A nanobody against the 5'-nucleotidase YfbR

Target sequence: MLYPFSALLARMKYITRWSLMHSTRAESLSEHTCDTALLAHFLCLIAKHYTGTPCRPEVVAVAALYHDAPEIITGDMPTPVKYHSPALRDAYKALETESVRSMAALLPAELAAELTPCMDGTALTAEEHRLLKAADRLSALIKCTEEQRSGNHEFDAALTQQRAALQAMHCPEADWFLEHCLPCYTQNLDELTKQ

Starting nanobody sequence: QVQLVESGGGSVQPGGSLRLSCVVSGYTVSDYDNGWFRQVPGKGLEWVSGIKGYTGETYYADSVKGRFTISQDNAKNTVYLQMNSLKPEDTAMYYCAADPEGRIHNGFGDYWGKGTQVTVSS

The site on YfbR was mostly helical. One stretch of the target presented Y83, P86, R89, D90 and K93, a second ran from the loop around G121 through H129, K133 and R137, and a third supplied A165, A168 and M169. The nanobody met this surface with all three complementarity-determining regions (CDRs) and part of its framework. Residues are numbered sequentially along each chain, without an antibody numbering scheme. Nothing was measured experimentally: both the structures and the effects on binding were computed.

The first variant carried D33S in the nanobody's CDR1, and predicted binding was essentially unchanged. The aspartate had formed a salt bridge with target R89, whereas serine held no lasting contact. Meanwhile the backbone of nanobody P100 gained a hydrogen bond to R89, and nanobody K52 no longer lay close to that like charge, which may have offset the loss. The starting sequence remained the best design so far.

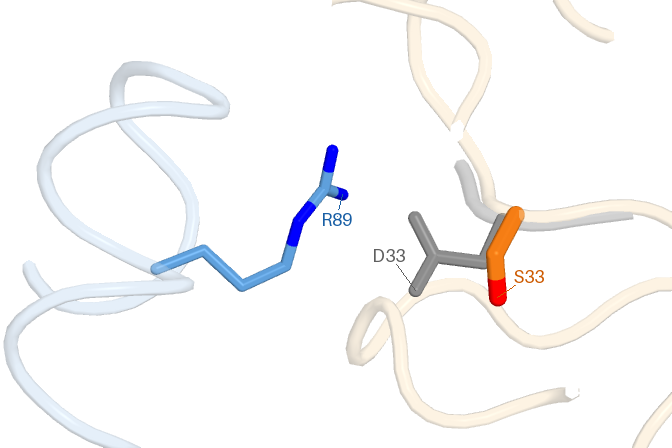
D33S near target R89, with the old side chain in gray, the new one in orange and target residues in blue. Only one of the repeated predictions is pictured each time, with dashes for its possible hydrogen bonds; the text follows the consensus of the predictions, so the two can differ.

With D99G in CDR3, predicted affinity fell sharply. The aspartate had only grazed target R89, yet the variant could not be placed reliably on the target. So faint a contact does not explain the result. Glycine may have loosened the loop by removing a side chain that supported its shape.

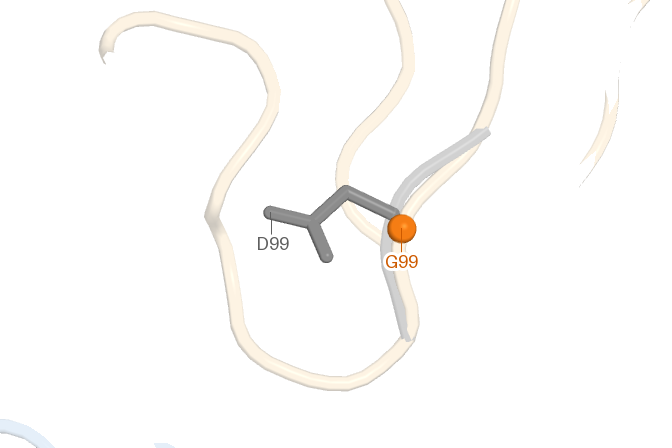
D99G laid onto the earlier design's pose, with no target residue close enough to be drawn.

Predicted binding was also much weaker with D33H. The acid that paired with target R89 became a bulkier, largely neutral ring, and no dependable complex emerged. Since serine had been tolerated here, size seemed a likelier cause than the loss of charge.

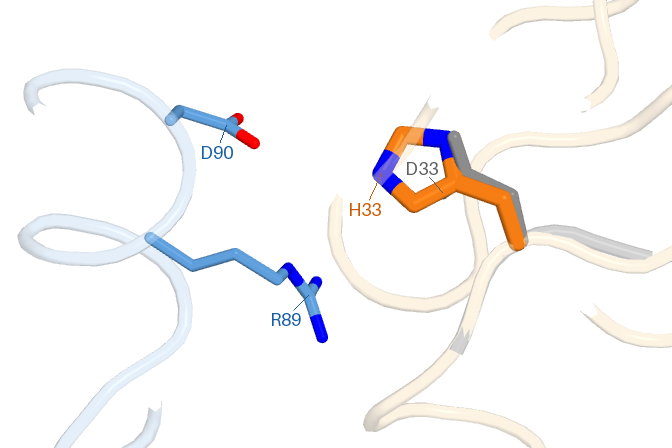
D33H with target R89 and D90.

E101D in CDR3 left predicted affinity about level, and was not kept. The glutamate had rested against target Y83 and K93 and formed salt bridges with K93 and K133. The shorter aspartate lost the bridge to K93 but still touched that residue, kept the bridge to K133 and hydrogen-bonded to Y83. Either acid apparently suited this lysine-rich patch.

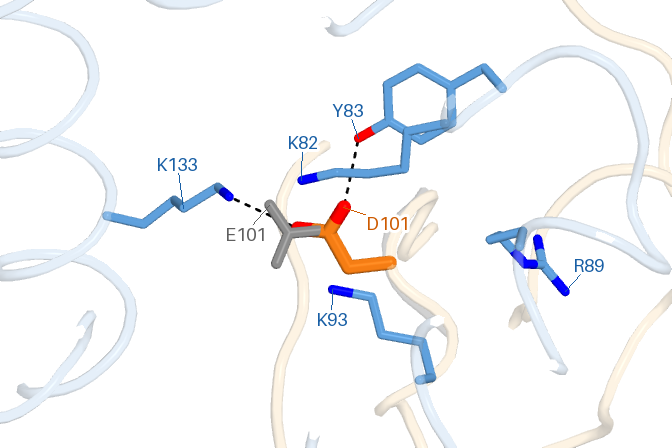
E101D among target Y83, R89, K93 and K133.

D31E in CDR1 and P100T in CDR3 together made no appreciable difference to predicted binding, and neither was retained. Position 31 bonded to target R89 through its backbone, which glutamate did equally well. Threonine, like proline, only brushed target Y83 and R89, and also came near R137. Elsewhere, nanobody R103 gained a salt bridge with target E96 while nanobody D110 lost its bridge with R137, perhaps an even exchange.

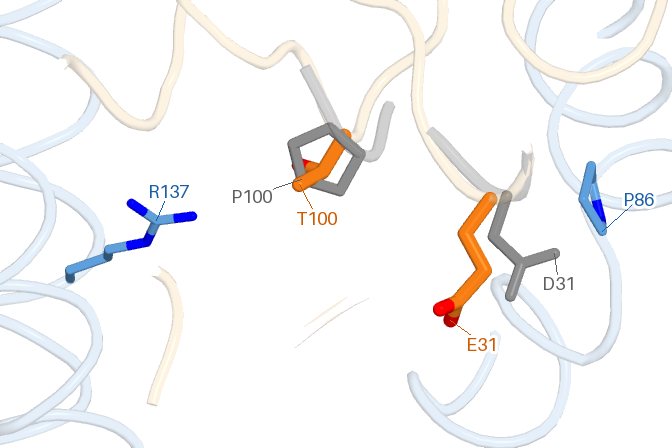
D31E and P100T with target P86 and R137.

When Y54H in CDR2 was combined with F108W in CDR3, predicted affinity rose. Tyrosine 54 had lain against target P86 and A87, and histidine kept only the contact with P86. Tryptophan 108 sat against target G121 and H129, as phenylalanine had. Its broader ring may have covered this surface more fully, since a glycine leaves the backbone open to a flat side chain, but the gain could not be assigned to either substitution alone. This variant became the best design so far.

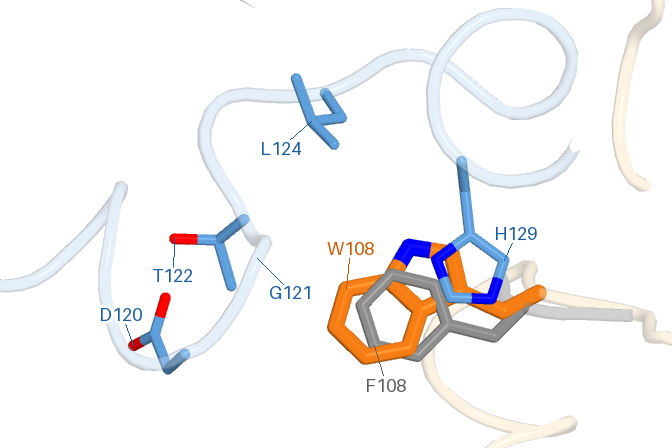
F108W beside target D120, G121, T122, L124 and H129.

The CDR3 pair G102R and D110V greatly reduced predicted binding, and the model found no convincing arrangement for the complex. Glycine 102 had been at the fringe of target R89, while aspartate 110 had touched K133 and formed a salt bridge with R137. Adding a positive charge and removing a negative one would both be expected to suit this basic surface poorly, though their effects were not separated.

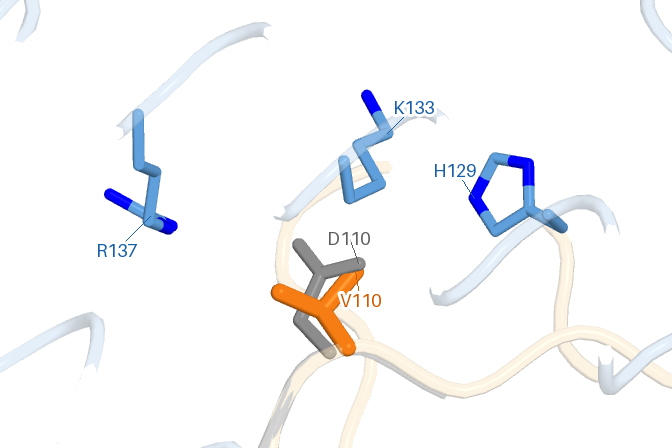
D110V with target H129, K133 and R137.

W108L weakened predicted binding. Leucine still reached target H129 but lost the tryptophan's contact with G121, and nanobody Q1 lost touch with target A164. New hydrogen bonds, from the nanobody's P100 backbone to R89 and from its R103 to H129, did not make up the difference. The result suggested that position 108 benefited from a broad ring able to span both loop and helix.

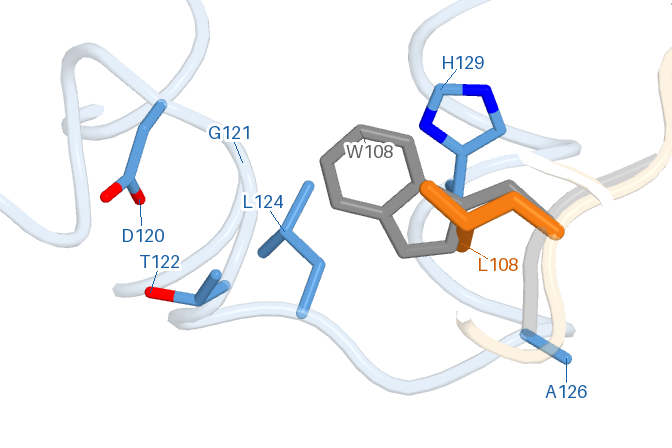
W108L beside target D120, G121, A126 and H129.

Predicted affinity fell with D33E, although the charge was conserved. The longer glutamate did not maintain the salt bridge with target R89, and nanobody K52 lost both its bridge to target D90 and its closeness to R89. Nanobody P100 settled against target Y83, while nanobody E101 approached the like charge of target E96. As with histidine, a larger side chain at position 33 seemed hard to accommodate.

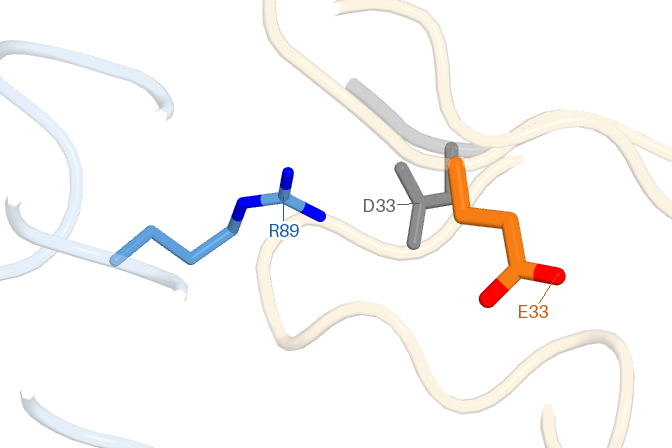
D33E near target R89.

For E101G, predicted binding was reduced. Glycine gave up the salt bridges with target K93 and K133 and made only glancing contact with Y83, R89 and K93. Nanobody W108 also slipped away from target G121, although nanobody D110 gained a backbone hydrogen bond to R137. Set beside the tolerated aspartate, this pointed to the value of an acidic side chain at position 101.

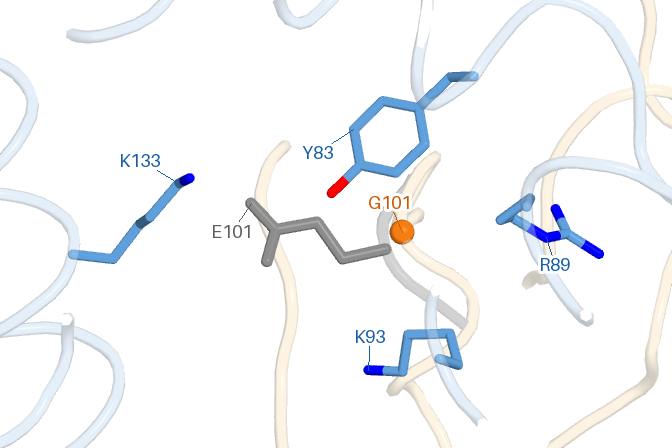
E101G among target Y83, R89, K93 and K133.

K52T in CDR2 lowered predicted affinity. The lysine had occupied a mixed environment, paired with target D90 but near the positive R89. Threonine removed attraction and repulsion alike and scarcely reached R89. The lysine was apparently useful on balance, whether through its charge or its length.

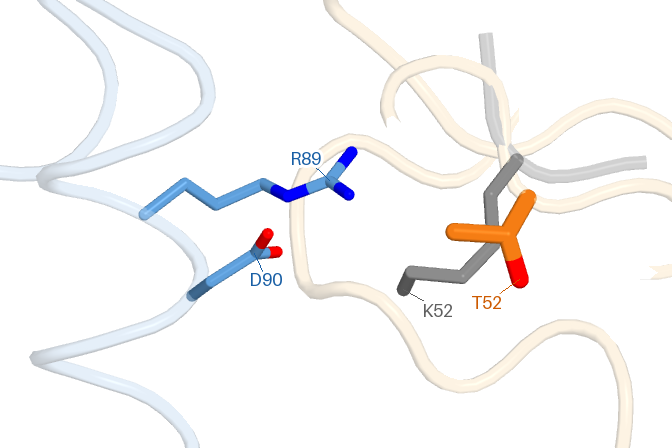
K52T with target R89 and D90.

Predicted binding was stronger with Y111F in CDR3. The tyrosine had hydrogen-bonded to target R137 and rested against R137, A165 and A168. Phenylalanine lost the hydrogen bond but kept the other contacts. A hydroxyl must shed water to enter an interface, and beside these alanines its bond may not have repaid that cost. The substitution joined H54 and W108 in the best design so far.

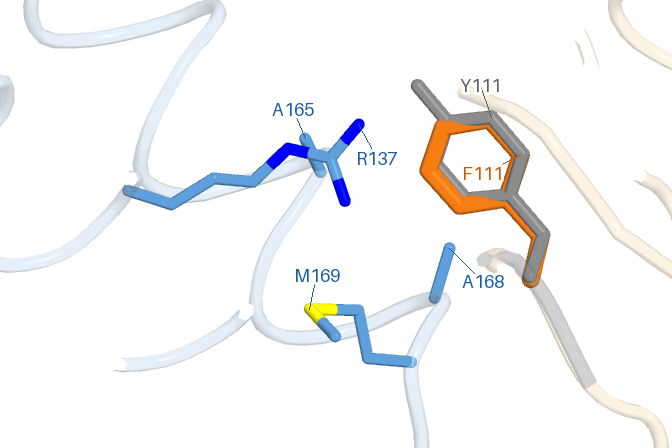
Y111F against target R137, A165, A168 and M169.

The same chemical change in CDR1, Y32F, left predicted binding about where it was, and was set aside. Both rings made only marginal contact with target R89, so the hydroxyl probably mattered little to the interface.

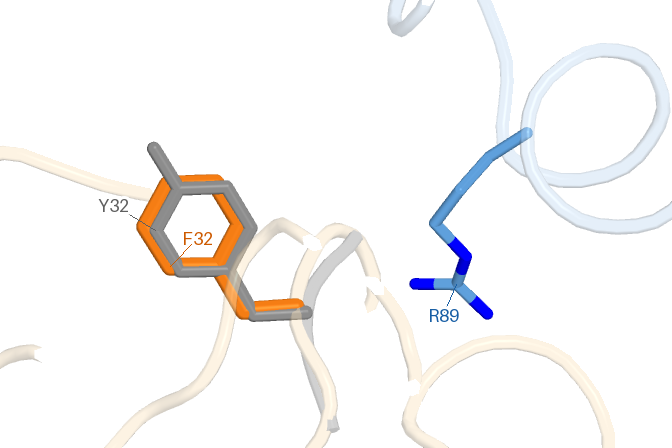
Y32F near target R89.

E101K brought a steep fall in predicted affinity, with no trustworthy placement of the nanobody. It put a positive charge where glutamate had paired with target K93 and K133. Repulsion would account for the order seen at this position, with the acids ahead, glycine behind them and lysine last.

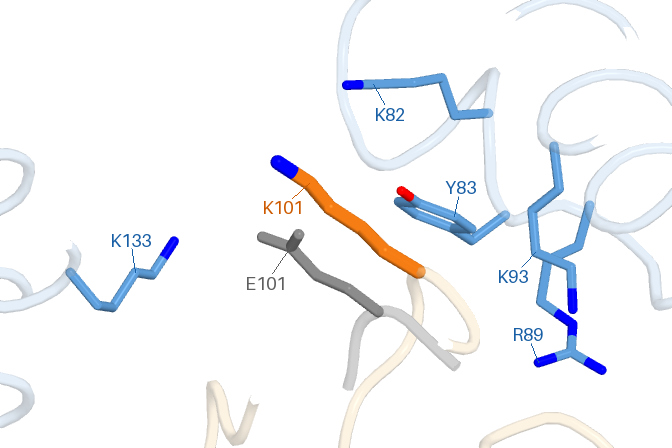
E101K among target Y83, R89, K93 and K133.

D33S was then made again, now alongside H54, W108 and F111, and predicted binding improved. As before, the salt bridge with target R89 disappeared and serine made no persistent contact. Nanobody K52 lost its unfavorable proximity to R89 but also its bridge to target D90. Relief of that repulsion cannot be the whole explanation, because it also occurred with D33E and with the earlier D33S. The contacts did not show why serine helped in this background, but the variant became the best design so far.

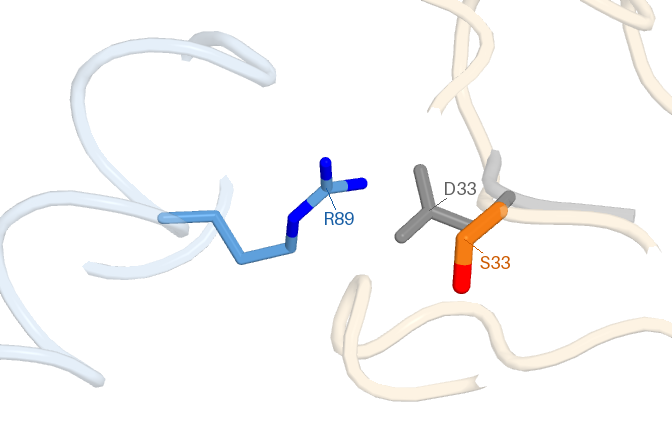
D33S beside target R89.

Combining R103L and W108G in CDR3 made predicted binding far weaker and left the binding geometry unresolved. Arginine 103 had lain along target K93 and hydrogen-bonded to T97, and tryptophan 108 had covered target D120, G121 and H129. Leucine offered no side-chain hydrogen bond, and glycine no ring. The loss agreed with the earlier W108L result, but the share due to R103L was unknown.

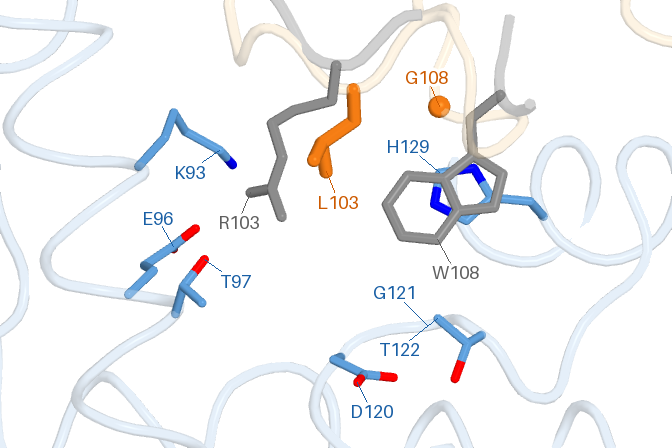
R103L and W108G with target K93, T97, D120, G121 and H129.

With D110R and F111H, also in CDR3, predicted affinity dropped heavily, and no reliable complex was obtained. Arginine replaced the acid that paired with target R137, while a smaller, more polar ring replaced the phenylalanine lying against R137, A165 and A168. Charge repulsion, poorer nonpolar contact or both could have been responsible.

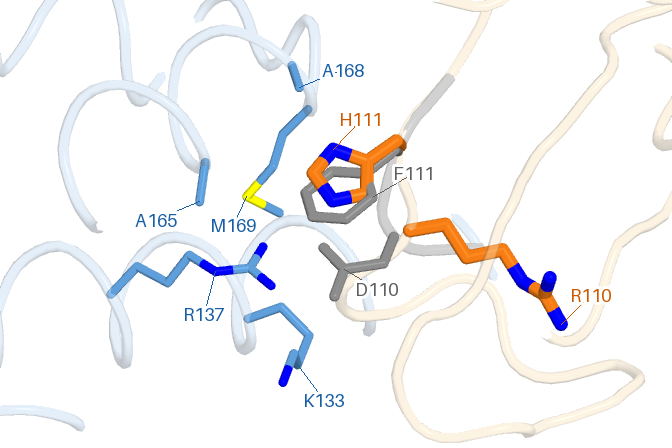
D110R and F111H laid onto the earlier design's pose, with target K133, R137, A165, A168 and M169.

The best design overall carried D33S, Y54H, F108W and Y111F. Its predicted binding was far stronger than that of the starting nanobody, and its interface was modelled with confidence.

Final nanobody sequence: QVQLVESGGGSVQPGGSLRLSCVVSGYTVSDYSNGWFRQVPGKGLEWVSGIKGHTGETYYADSVKGRFTISQDNAKNTVYLQMNSLKPEDTAMYYCAADPEGRIHNGWGDFWGKGTQVTVSS

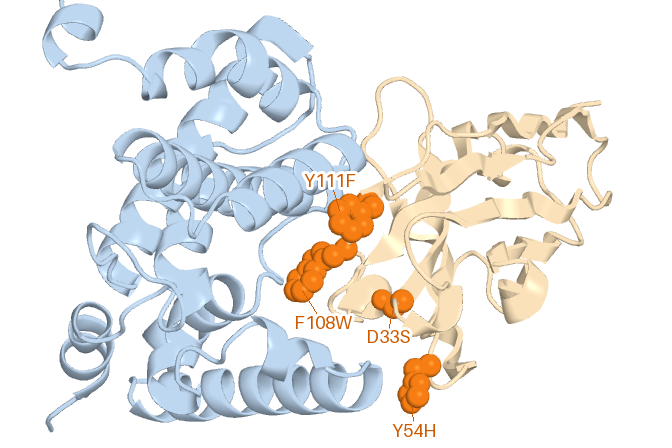
The whole final complex, with the target in pale blue, the nanobody in pale orange and the side chains that differ from the start as orange spheres.

The predictions favored a binder whose CDR3 met the target's basic residues with acids and its less polar surfaces with aromatic rings. Nanobody position 101 called for glutamate or aspartate facing target K93 and K133. Aspartate 110 paired with target R137, though it was only ever replaced together with another residue. Position 108 favored a broad ring over target G121 and H129, and position 111 favored phenylalanine over tyrosine against target A165 and A168. Around these, nanobody H54 touched target P86, nanobody R103 reached K93 and T97, and the backbone at positions 31 and 100 bonded to R89. Framework residues F37, L45 and W112, never varied, met target A126, E127, R130, A168 and M169.

The predictions also favored a small residue at nanobody position 33, even at the cost of a salt bridge, and the retention of K52 and D99, although neither held a steady target contact in the final complex. They argued against larger side chains at 33, glycine at 99 or 101, loss of the ring at 108, and new positive charge facing the target's lysines and arginines.